Nanobody mutations against a UPF0175 family protein

The target is a UPF0175 family protein from a candidate division KSB1 bacterium.

Target sequence: MIQPQPTHANTEIDALVRTGLYQNHDEVISDALRNLLLNNKALRLELAIELFRADEVSLGRAAEIAGIDRWEFQDILHQRHIPIIIEAESAEAMDRDIARFFSKEQ

Starting nanobody, numbered sequentially along the chain: QVQLVESGGALVQPGGSLRLSCAASGFSVMLSSMRWYRQAPGKEREWVAGMEVLEGITSYEDSVKGRFTISRDDARNTVYLQMNSLKPEDTAVYYCNVELKDNYWGQGTQVTVSS

A model of the two together, with the target as the first chain:
């Protein structure tokens, strides 16, 4: 397996680590990504749609990533002509997941 | 491959403390709702704590509020459960959980609180 390399050493990231505010490059990058997503709702939505389209997350999880309710997320997918494939077993599982969601996050 | 590996379970005296770790791979903890469950012998698995990690929103089962704290380390793709003021009734196998497309569970780590 080839471990990804940073595309280039970044003087700003190196300097931030030297301040002692971050332990390494990964901490800087993680903090930057978190702030980017928290402050850019449109980008958050695009990320969620891509993860769903790529079959990496469920519909419910994608809506959570986007920070919007599931029905609003479905409407956006429909408007963008992105298919939502619902199998018979999946419909039953979805109902069960909705019930568990309301009970788990007390 | 999605994996969750719990660690840090041990035998402790009542009133003691432990910190459990859940090291995740194959997905982003930052973009997840991470959960801790536990299962005592002869009982159903029960939810203990959860975190919506991106926004840092936490929630806890009533019996552990004020004693247990969930936290994360985004750079290590890891969540933690700090357990303080442990009681014999906290004795259980503790599991980490995430729902992506499917539900994923770790193998669990044993916590035993006994004199």
């Amino acid at each position: 397996m080839i471990q990804p390399q940073p595309t280039h050493a970044n003087t700003e990231i190196d300097a931030l680590v030297r301040t002692g505010l971050y332990q390494n490059h990964d901490e800087v990058i993680s903090d930057a990504l978190r702030n980017l997503l928290l402050n850019n709702k449109a980008l958050r939505l695009e990320l969620a749609i891509e993860l769903f389209r790529a079959d990496e997350v469920s519909l419910g999880r994608a809506a959570e990533i986007a920070g919007i309710d599931r029905w609003e997320f479905q409407d956006i997918l429909h408007q963008r002509h992105i298919p939502i494939i619902i199998e018979a077993e999946s419909a039953e599982a979805m109902d069960r997941d909705i019930a568990r969601f309301f009970s788990k996050e007390q | 491959q999605v994996q969750l590996v719990e660690s840090g379970g041990a035998l402790v005296q009542p009133g003691g403390s432990l910190r459990l770790s859940c090291a995740a791979s194959g997905f982003s903890v930052m973009l997840s709702s991470m959960r801790w469950y536990r299962q005592a012998p002869g009982k159903e698995r029960e939810w203990v704590a959860g975190m919506e990690v991106l926004e840092g929103i936490t929630s806890y089962e009533d019996s552990v509020k004020g004693r247990f704290t969930i936290s994360r380390d985004d750079a290590r793709n890891t969540v933690y459960l700090q357990m303080n003021s442990l009681k014999p009734e906290d004795t259980a196998v503790y599991y980490c959980n995430v729902e992506l497309k499917d539900n994923y569970w770790g193998q669990g780590t044993q916590v035993t609180v006994s004199s």

Every structure and binding outcome here is a computed prediction, and none comes from an experiment.

1. What does D102→G do in the binder's CDR3? Prediction: affinity rises. Neither aspartate nor glycine holds a steady contact with the target, so the contacts do not explain the gain. Removing a charge or freeing the loop may help. G102 enters the template.

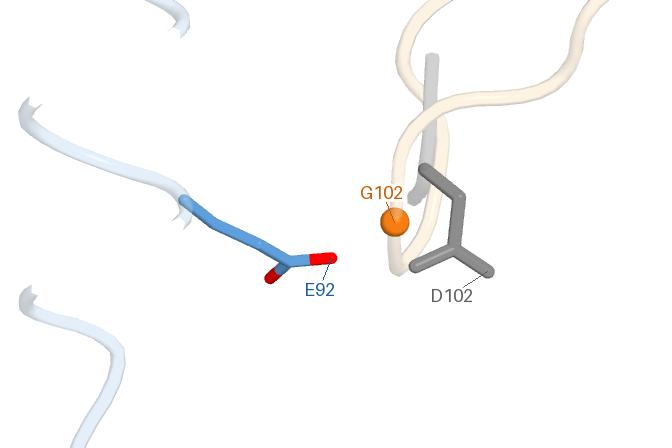
D102→G near target E92, with the old side chain gray, the new one orange and target residues blue. These views use one predicted model apiece and draw its polar contacts as dashes; the discussion ignores those that don't recur across predictions.

2. How does the binder fare with S33→N in CDR1? Prediction: affinity falls. Serine and asparagine both hydrogen-bond to target E64, so the larger amide may simply fit the space less well. S33 stays.

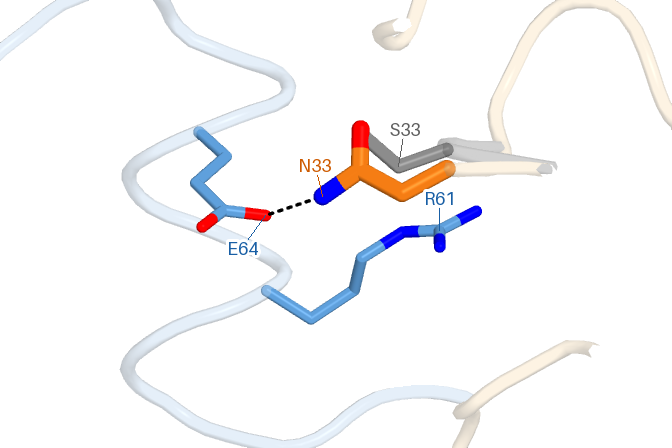
S33→N with target R61 and E64.

3. What follows from K101→L in CDR3? Prediction: the mutation lowers affinity. Lysine lies against target D55, E56 and V57 and forms a salt bridge with D55. Leucine retains E56 and V57 but loses D55, which suggests that this acidic loop favors a positive partner. The template keeps K101.

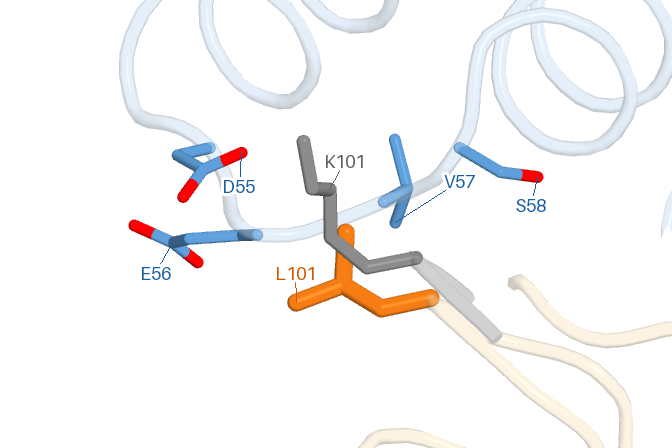
K101→L with target D55, E56, V57 and S58.

4. Does S32→I in CDR1 make a difference? Prediction: affinity is about the same. Serine has no lasting target contact, whereas isoleucine reaches target I65. The added hydrophobic contact brings no clear benefit, and S32 remains.

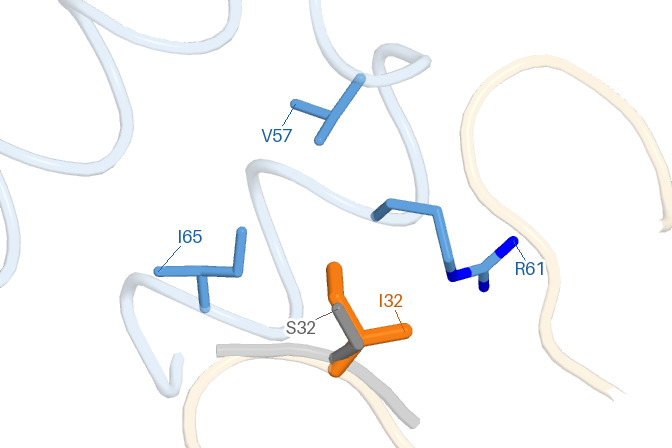
S32→I with target V57, R61 and I65.

5. What happens with V53→P in CDR2? Prediction: affinity hardly changes. Valine rests against target E64 and I65, and proline against E64 alone. A stiffer loop might offset the lost contact. The template retains valine.

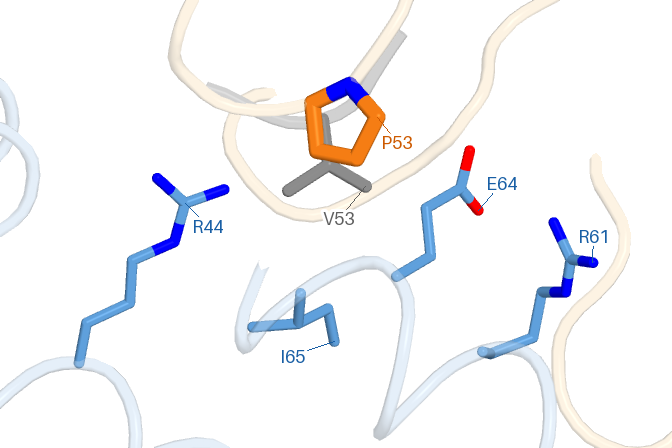
V53→P with target R44, R61, E64 and I65.

6. Where does E99→W in CDR3 take the design? Prediction: affinity falls sharply. Glutamate's backbone hydrogen-bonds to target R61, but with tryptophan the complex cannot be placed reliably. A bulky, uncharged ring probably suits this spot beside an arginine poorly. The mutation is dropped.

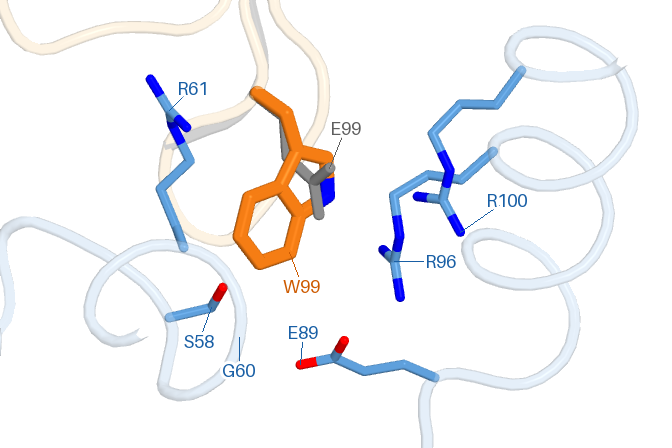
E99→W, laid onto the template's pose, with target S58, G60, R61, E89, R96 and R100.

7. How does V53→I compare with the template? Prediction: affinity goes down. Isoleucine touches target E64 and I65 just as valine does, so the contacts leave the loss unexplained. Its extra carbon may crowd the site, and V53 stays.

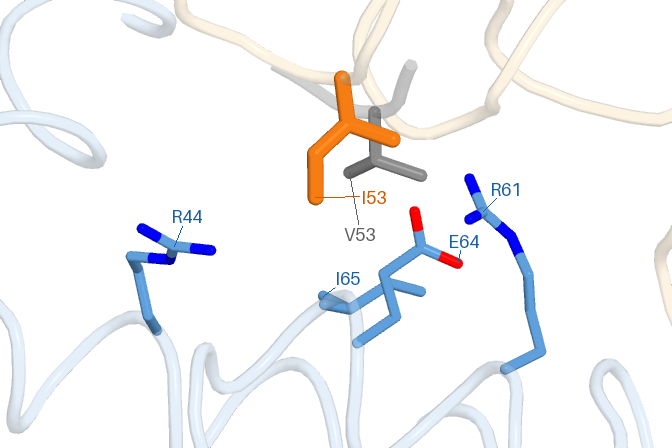
V53→I with target R44, R61, E64 and I65.

8. What is the effect of E99→D in CDR3? Prediction: affinity rises. Where glutamate offers a backbone hydrogen bond to target R61, aspartate sits against that arginine and forms a salt bridge. The shorter side chain seems to position the same charge better. D99 joins G102 in the template.

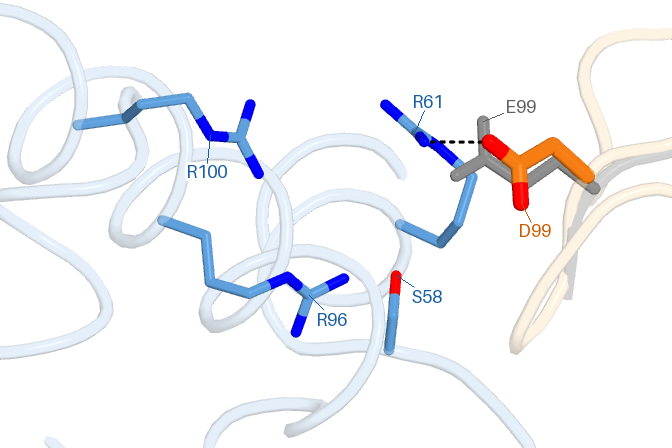
E99→D with target S58, R61, R96 and R100.

9. What comes of L54→W in CDR2? Prediction: there is a large fall in affinity. Leucine nestles against target R34, L37 and R44, and its backbone hydrogen-bonds to R34. Tryptophan keeps L37 and R44, reaches L38 and I65, and hydrogen-bonds to the I65 backbone, but it leaves R34 and the pose shifts. Binder M30 also loses target L33, binder V53 loses I65, and binder E55 loses its backbone bond to R34. The ring appears too large to fit without displacing its neighbors, and L54 is retained.

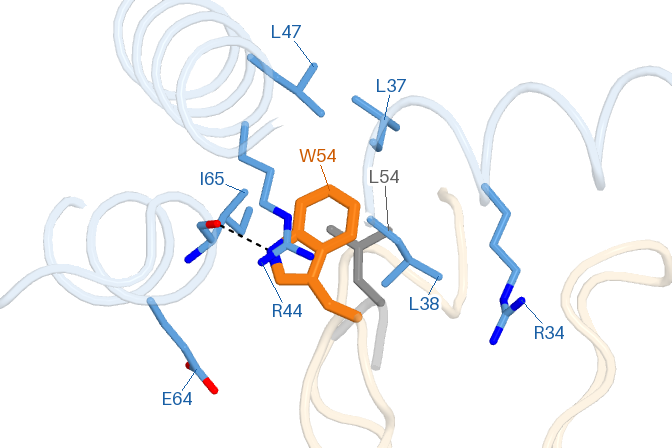
L54→W with target R34, L37, L38, R44, L47, E64 and I65.

10. How does the complex respond to L31→F in CDR1? Prediction: affinity falls steeply. Leucine lies against target L47, while phenylalanine yields no dependable binding arrangement. Both are hydrophobic, so the size or shape of the ring is the likely problem. L31 stays.

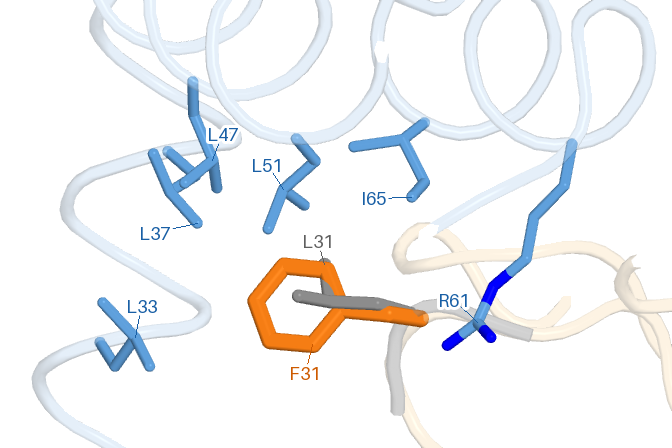
L31→F with target L33, L37, L47, L51, R61 and I65.

11. What does S33→D bring to CDR1? Prediction: affinity declines. Aspartate gains a salt bridge with target R61, but replaces serine's hydrogen bond to target E64 with a close approach of negative charges. Elsewhere, binder D99 stops leaning on R61, and the backbone of binder A75 loses its hydrogen bond to target S30. Repulsion and these losses plausibly outweigh the new bridge, and the template keeps serine.

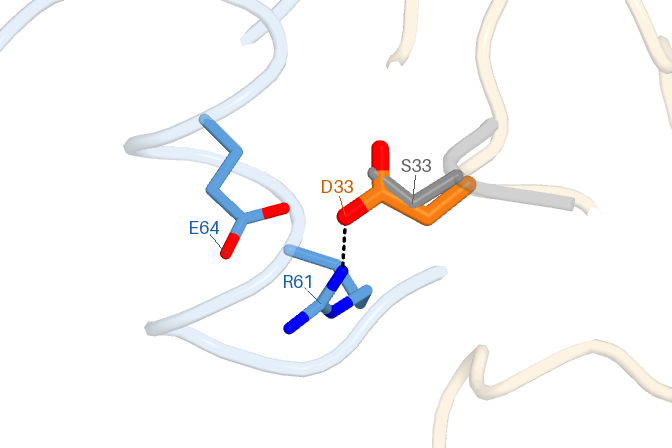
S33→D with target R61 and E64.

12. What does V53→P do in the template that now carries D99? Prediction: affinity rises. As in design 5, proline keeps target E64 and gives up I65, so its contacts do not account for the different outcome. The templates differ only by E99→D, which hints that a stiffer CDR2 may pay off only in some backgrounds. P53 is carried forward.

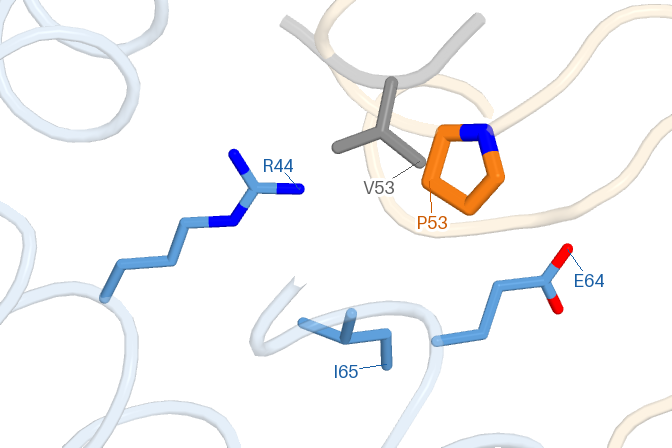
V53→P with target R44, E64 and I65.

13. How does L100→Y play out in CDR3? Prediction: affinity drops far below the template's. The backbone of L100 hydrogen-bonds to target S58, including a main-chain to main-chain bond. Tyrosine instead rests on target E56 and V57, and the S58 bonds vanish, as does the bond from binder S33 to target E64. The larger side chain probably pulls the loop out of register, showing how backbone bonds can depend on side-chain fit. L100 remains.

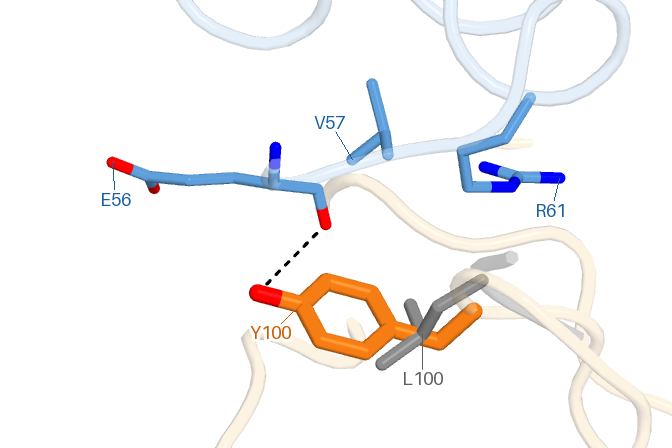
L100→Y with target E56, V57 and R61.

14. What results from L54→E in CDR2? Prediction: affinity falls a long way. Leucine fits among target R34, L37 and R44, with its backbone bonded to R34, whereas glutamate leaves the binder's placement uncertain. Arginines offer greasy stems as well as charged tips, and together with design 9 this suggests a site for a medium-sized hydrophobic residue. The mutation is set aside.

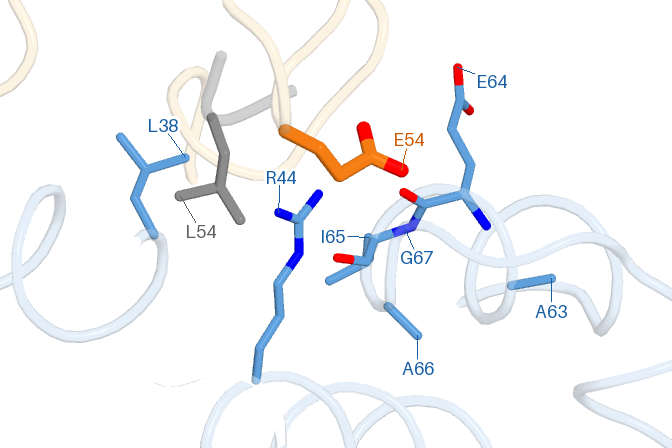
L54→E, laid onto the template's pose, with target L38, R44, A63, E64, I65, A66 and G67.

15. What changes with E55→Y in CDR2? Prediction: affinity falls. Glutamate touches target L38, forms a salt bridge with R44 and hydrogen-bonds through its backbone to R34. Tyrosine keeps only L38, and binder L54 no longer rests against R34. The acid likely helps secure the loop between these arginines, and E55 stays.

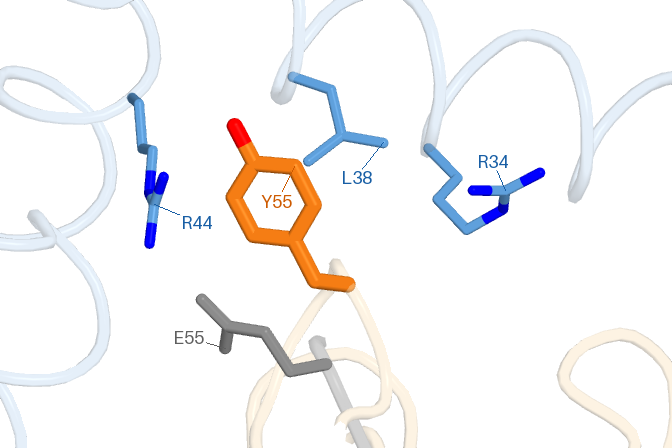
E55→Y with target R34, L38 and R44.

16. How does the design fare with L31→E in CDR1? Prediction: the fall in affinity is large. Leucine contacts target L47 and I65, and glutamate only L47. Placing a charge on this hydrophobic patch is probably costly, so the template keeps L31.

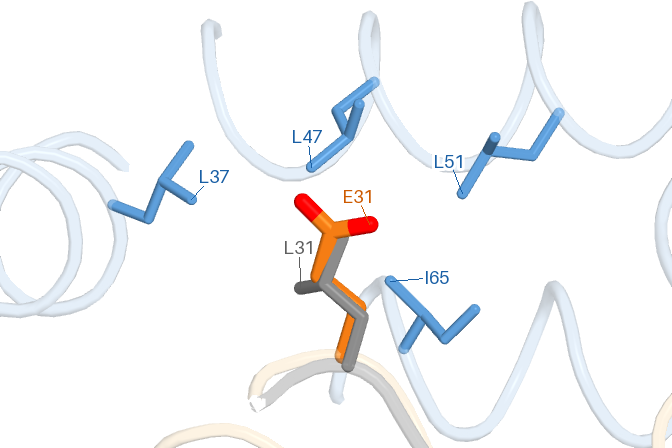
L31→E with target L37, L47, L51 and I65.

The best overall is design 12, which combines V53→P, E99→D and D102→G. Its predicted affinity is far above that of the starting nanobody, and its interface is modelled with confidence.

Final sequence: QVQLVESGGALVQPGGSLRLSCAASGFSVMLSSMRWYRQAPGKEREWVAGMEPLEGITSYEDSVKGRFTISRDDARNTVYLQMNSLKPEDTAVYYCNVDLKGNYWGQGTQVTVSS

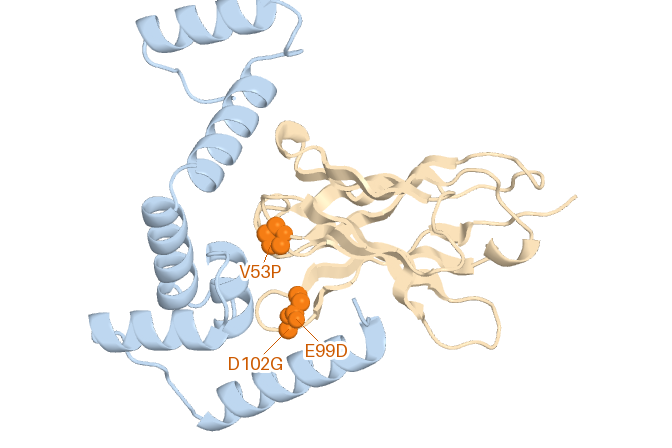
The final complex, with the target pale blue, the binder pale orange and side chains that differ from the start as orange spheres.

What does this target want from a binder? The predictions favor leucine at binder position 31, against target L47 and I65, and at position 54, against target R34, L37 and R44. Leucine is also preferred at binder position 100, where the backbone pairs with target S58. Around these, they favor matched charges: binder E55 with target R44, the short acid D99 with target R61, and binder K101 with target D55. A small, neutral serine suits binder position 33, facing target E64. Glycine at 102 helps without a steady contact, as does proline at 53 in the D99 background.

The predictions weigh against aromatic rings at binder positions 31, 54, 55, 99 and 100, acids at 31, 33 and 54, asparagine at 33, isoleucine at 53 and leucine at 101. They favor a close fit that preserves the existing backbone bonds and salt bridges over bulk that adds new contacts.